Client: My target is an Actinomycetes DUF7264 domain-containing protein, possibly just one domain: MAGLGWTPYYEDINLRDGQDWITRIPRDAREGPIPAGTTTEVEWANGTTWAGEIEDDAVVFRVESEQADFIPQGTEHTIWVRYPNGDTETFDDYPFYVGKARRNAFTVRN

My starting minibinder is: SHNEQMREKMKKLRRLIQQFRAFINSIRRFIRKVREVRESGEPPSEEEREKLINEFLALLVVLRILMVNLIQLIILFQQ

Where do they meet?

Consultant: Two binder helices cover target strands and loops, the first around Gly37, Thr39 and Glu41, the second around Pro84 and Glu89, with Phe91 touching both. Every structure and outcome here is computed, not measured.

Client: Are Q19R, S26D and V68I likely to make the binder stickier?

Consultant: No, likely less sticky. Originally, Gln19 rests against target Thr39 and Phe91, Ser26 hydrogen-bonds to target Gly37's backbone, and Val68 touches target Glu89. The mutant has no reliable placement, so the cause is unclear.

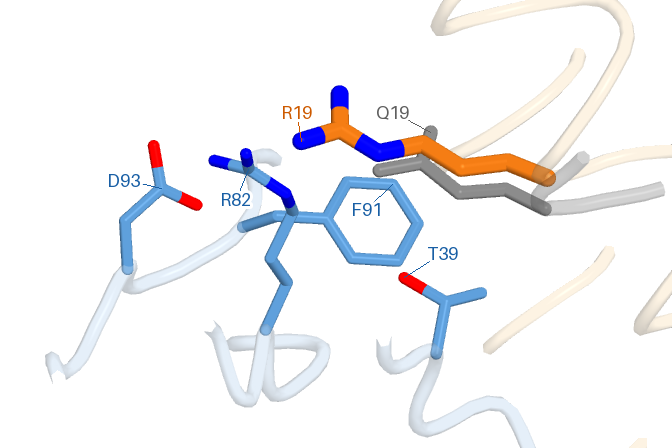
Q19R near target Thr39 and Phe91, with the old side chain gray, the new orange and target residues blue. Each close-up shows one of several predicted models, with close polar atoms joined by dashes; a bond that most other predictions lack is treated as absent in the text.

Client: Do S26T and L66K improve predicted binding?

Consultant: No, it falls sharply, leaving the docking uncertain. Leu66, on the second helix, lies against target Phe91, and lysine plausibly brings an unwelcome charge to that greasy contact.

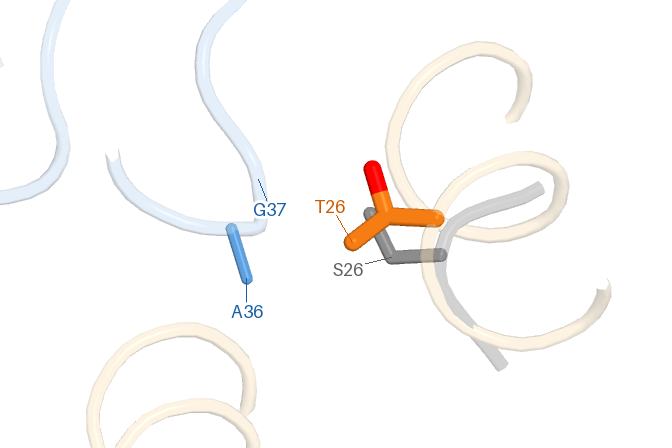
S26T overlaid on the earlier pose, beside target Ala36 and Gly37.

Client: Are Q19M and V68L favourable or unfavourable?

Consultant: Strongly unfavourable in the prediction, with no settled pose. Methionine removes Gln19's polar amide and leucine enlarges Val68; either might disturb the fit.

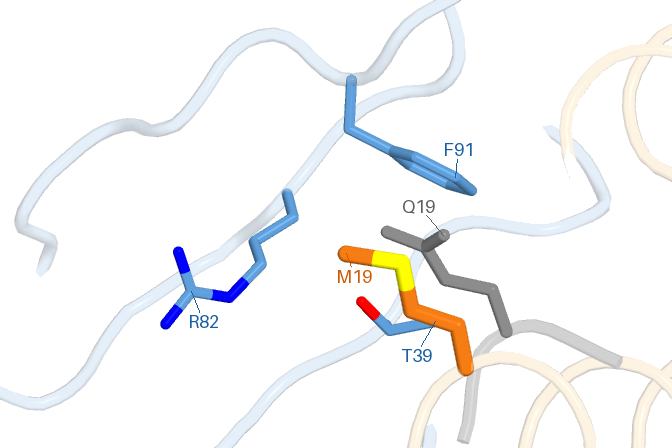
Q19M near target Thr39, Arg82 and Phe91.

Client: Should I expect a stickier binder from I31R and L59I?

Consultant: Yes, likely stickier, and both carry forward. Binder position 31 makes no lasting target contact either way, and 59 still only grazes target Ala36. Binder Ala22 now nestles against target Gly37, but the contacts don't explain how the mutations help.

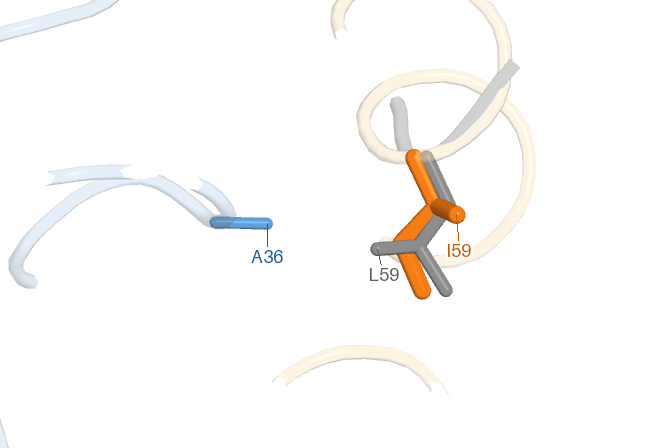
L59I beside target Ala36.

Client: Does modelled binding rise with A22P, N25L and L66Q?

Consultant: No, it drops far below the best design so far, with no dependable pose. Proline may distort the first helix, leucine cannot keep Asn25's hydrogen bond to target Glu53, and glutamine makes position 66 polar.

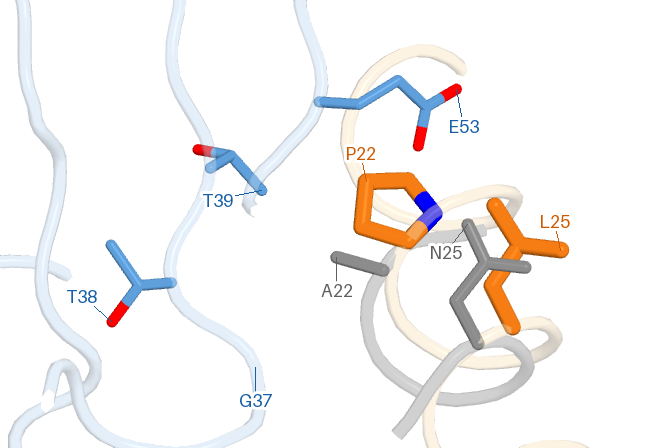
A22P and N25L near target Gly37, Thr39 and Glu53.

Client: How would you rate K11R, R14D and L66R?

Consultant: Predicted to be very unfavourable, and the placement is unresolved. Arg14 forms a salt bridge with target Glu41, which aspartate should repel. Leu66 also turns charged, while Lys11 only skims target Glu43.

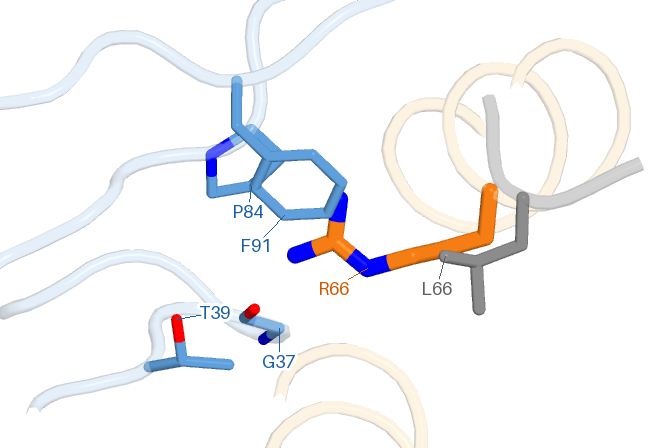
L66R overlaid on the earlier pose, near target Pro84 and Phe91.

Client: Are V62A and L66F likely to add grip?

Consultant: No, likely much less grip, without a trustworthy pose. Alanine may underfill Val62's spot against target Gly37 and Pro84. Phenylalanine keeps position 66 hydrophobic but may fit poorly.

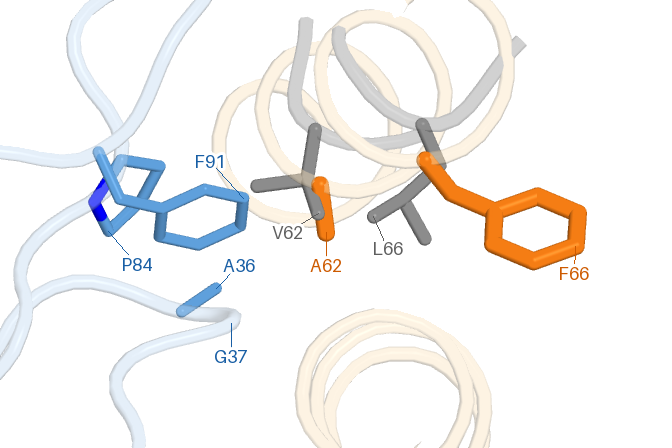
V62A and L66F overlaid on the earlier pose, near target Gly37, Pro84 and Phe91.

Client: Do Q18A, A22Q and I65R raise predicted affinity?

Consultant: No, it falls steeply, and no clear arrangement emerges. Ile65 sits against target Pro84 to Gly86 and Glu89 to Phe91, a patch arginine may fill badly. Alanine also removes the Gln18 amide that can hydrogen-bond to target Thr40's backbone.

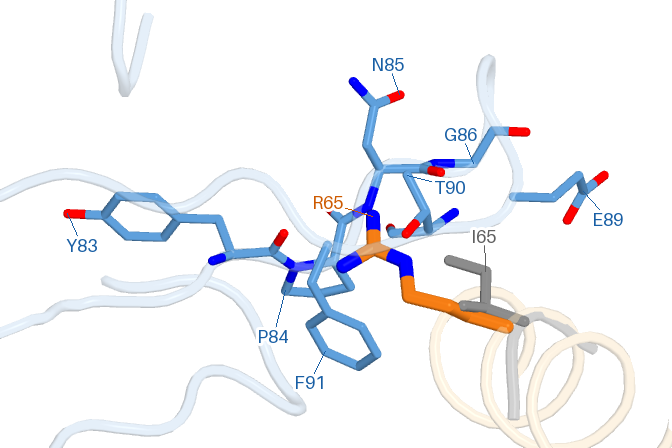
I65R overlaid on the earlier pose, among target Pro84, Glu89 and Phe91.

Client: What is the verdict on Q18R, Q19S and A22S?

Consultant: Highly unfavourable as modelled, with the docking in doubt. All three first-helix positions face target Gly37 or Thr39, where a long arginine and new hydroxyls may lack suitable partners.

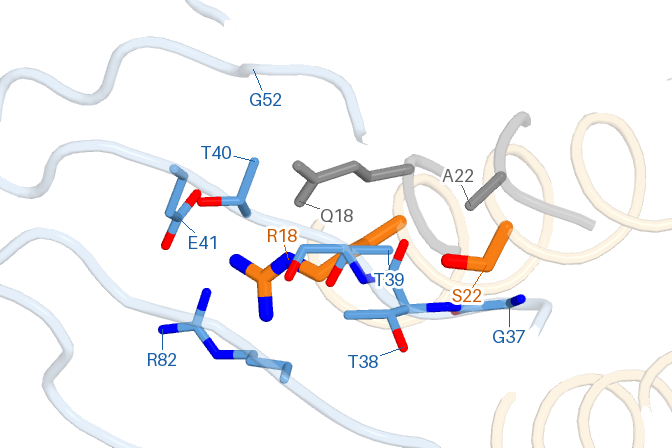
Q18R and A22S overlaid on the earlier pose, near target Gly37, Thr39 and Thr40.

Client: Is a candidate with R15A, S26I and I59K likely stickier?

Consultant: No, likely far less sticky, with no reliable pose. Isoleucine lacks Ser26's hydroxyl and could crowd the target's Ala36–Gly37 loop. Alanine also shortens Arg15, which leans on target Arg82 despite their matching charges.

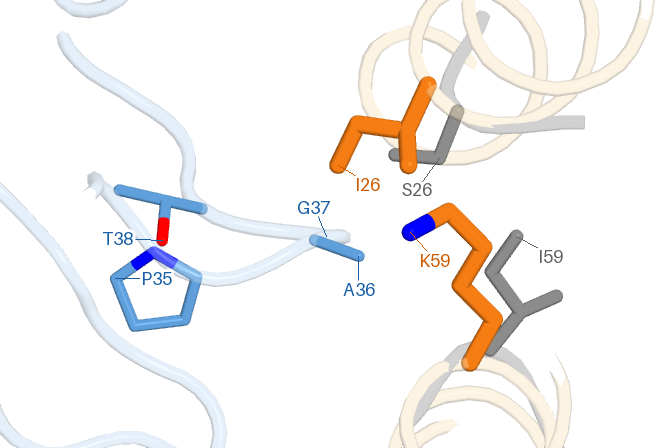
S26I and I59K overlaid on the earlier pose, beside target Ala36 and Gly37.

Client: Does computed binding improve with Q19M, I59V and R64Q?

Consultant: No, it worsens, and the binder shifts. Gln64 loses arginine's salt bridge to target Glu89, Met19 trades target Thr39 for Thr90, and Val59 leaves target Ala36. Binder Arg15 gains hydrogen bonds, but Gln18 lets go of target Thr39 and Thr40.

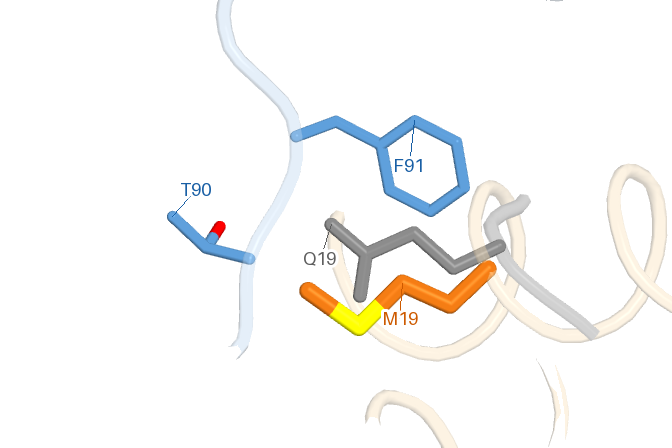
Q19M near target Thr90 and Phe91, with the old binder overlaid on the new pose.

Client: Are R15E, Q18Y and Q19I favourable or not?

Consultant: Markedly unfavourable in the prediction. Glu15 loses steady contact, Ile19 keeps only target Phe91, and Tyr18 reaches target Thr39, Arg82 and Phe91. The pose moves and binder Ala22 and Ser26 release target Gly37, a loss that new salt bridges elsewhere apparently cannot offset.

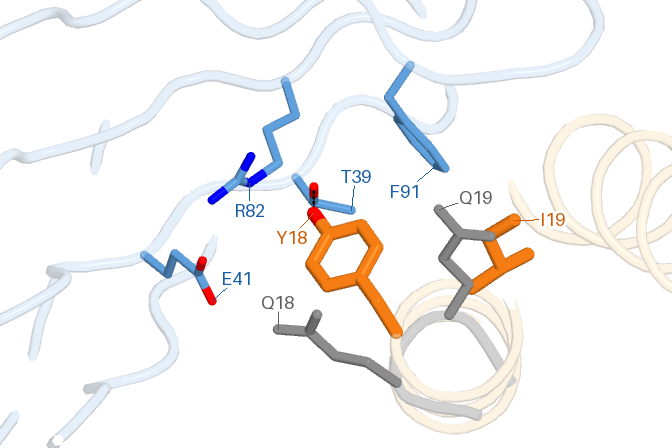
Q18Y and Q19I near target Thr39, Arg82 and Phe91, with the old binder overlaid on the new pose.

Client: Would R15V, Q19F and R64E likely tighten the hold?

Consultant: No, likely much looser, with uncertain placement. Glutamate at 64 should repel target Glu89, replacing an attraction, and phenylalanine may crowd position 19.

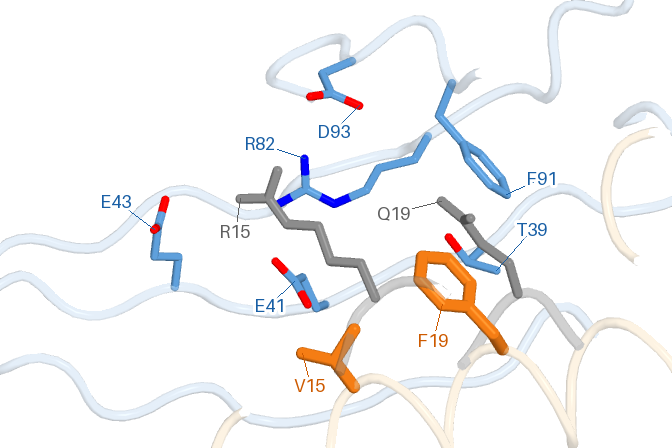
Q19F and R15V near target Thr39, Arg82 and Phe91.

Client: Do Q19K, N25R and V61T increase expected binding?

Consultant: No, it drops greatly, and no pose is convincing. Lys19 may clash in charge with nearby target Arg82. Arg25 could in principle pair with target Glu53, and Val61 merely brushes target Gly86, so blame is hard to assign.

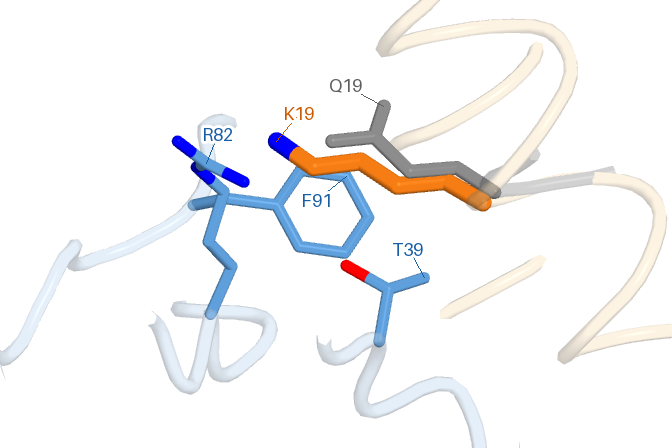
Q19K overlaid on the earlier pose, near target Thr39, Arg82 and Phe91.

Client: How do Q19V, A22Q and N25Y rate?

Consultant: Very unfavourable as computed. Val19 keeps target Phe91, Gln22 hydrogen-bonds to target Thr39 and Glu41, and Tyr25 swaps target Glu53 for Ala51. The binder slides, perhaps pushed by the larger side chains, and Gln18 again loses its contacts.

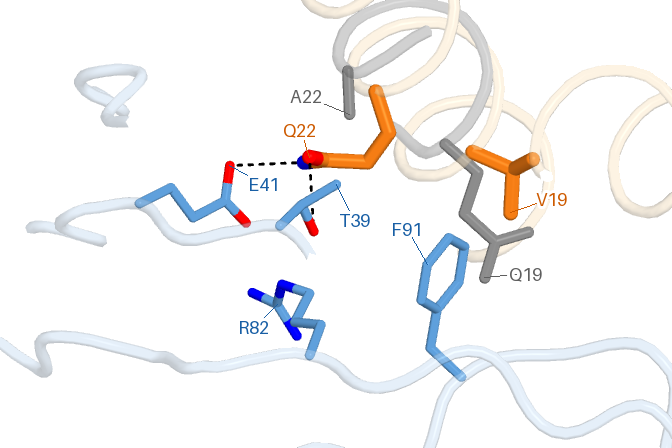
A22Q and Q19V near target Thr39, Glu41 and Phe91, with the old binder overlaid on the new pose.

Client: Are Q19A, N69R and Q72I likely to make it stickier?

Consultant: Yes, likely stickier, and all three carry forward. Ala19 gives up target Thr39 but keeps Phe91. Arg69 preserves asparagine's hydrogen bond to target Glu89's backbone and adds packing on Thr90, while position 72 still has no stable contact. Binder Arg15 gains a salt bridge to target Glu43. Less bulk at 19 and more reach at 69 may help, but neither is tested alone.

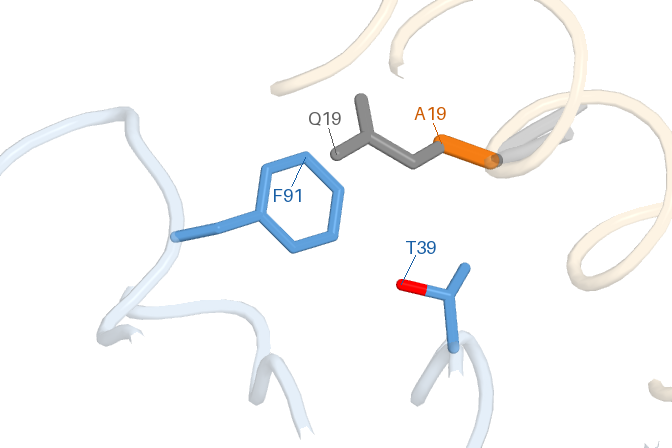
Q19A beside target Thr39 and Phe91.

Client: Does predicted binding go up with V62A and I65L?

Consultant: No, it falls far below the best design so far, with no assured pose. Both positions touch target Pro84; alanine is smaller and leucine branches differently, so shape may matter as well as greasiness.

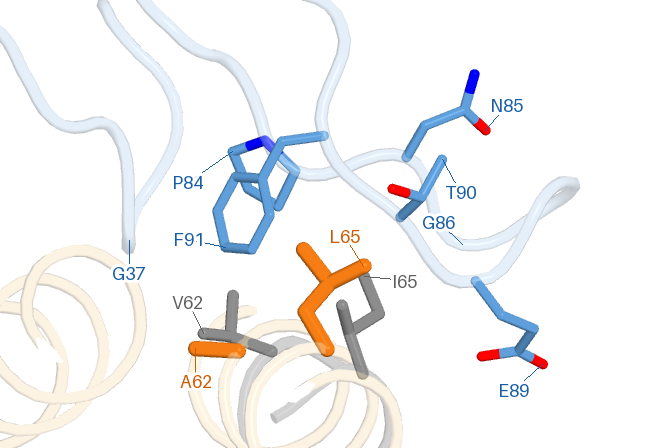
I65L and V62A overlaid on the earlier pose, near target Gly37, Pro84 and Phe91.

Client: Favourable or unfavourable: R15Y, Q18R and R64H?

Consultant: Strongly unfavourable by prediction, with unresolved docking. Arg15 now pairs with target Glu41 and Glu43, and Arg64 with target Glu89. Tyrosine and mostly neutral histidine are unlikely to preserve those attractions.

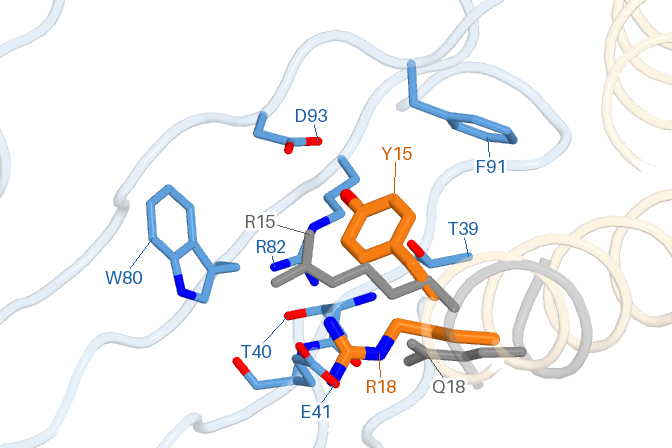
R15Y and Q18R overlaid on the earlier pose, near target Thr39, Glu41 and Arg82.

Client: Is greater stickiness expected from R14K and Q18T?

Consultant: No, likely less sticky. Lys14 hydrogen-bonds to target Thr49 but loses the Glu41 salt bridge. Thr18 still touches target Thr39 but misses Thr40's backbone. Reach seems to matter beyond charge or polarity.

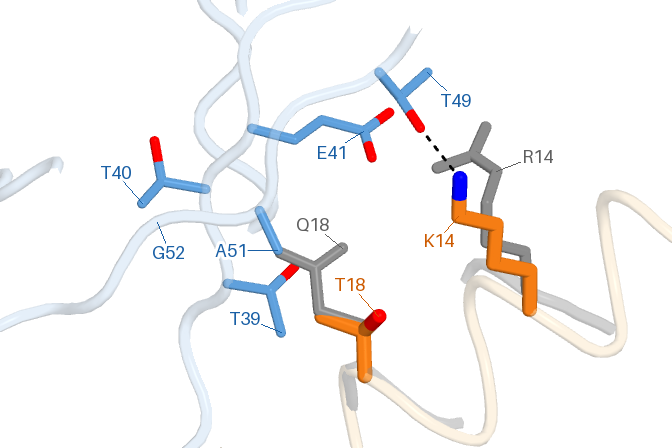
Q18T and R14K near target Thr39, Thr40, Glu41 and Thr49.

Client: Which design comes out best?

Consultant: The one carrying Q19A, I31R, L59I, N69R and Q72I, predicted to be far better than the start, with a confident interface: SHNEQMREKMKKLRRLIQAFRAFINSIRRFRRKVREVRESGEPPSEEEREKLINEFLAILVVLRILMVRLIILIILFQQ

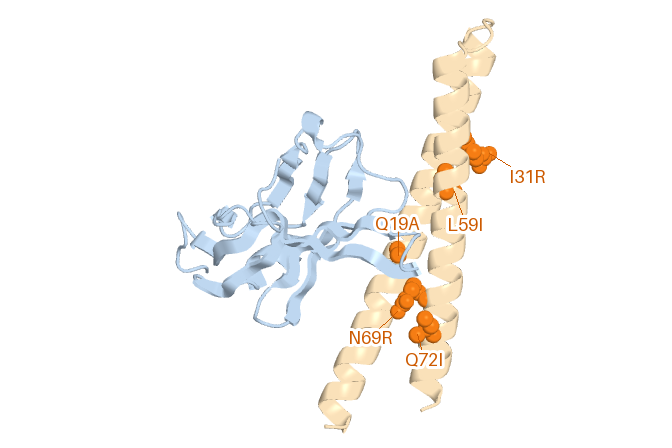
The final complex, target pale blue and binder pale orange, with changed side chains as orange spheres.

Client: What does this target want from a binder?

Consultant: The predictions favor hydrophobic Val62, Ile65 and Leu66 over the target's Pro84–Phe91 patch, with small Ala19 against target Phe91 and small Ala22 and Ser26 at target Gly37. Around these, they favor arginines at binder positions 14, 15 and 64 for the target's glutamates, plus Gln18, Arg29 and Arg69 for hydrogen bonds to its backbone.

They argue against charge or altered shape in the hydrophobic patch, bulk at binder positions 19, 22 and 26, and acids facing target Glu41 or Glu89. Every candidate combines mutations, so these individual preferences remain inferences.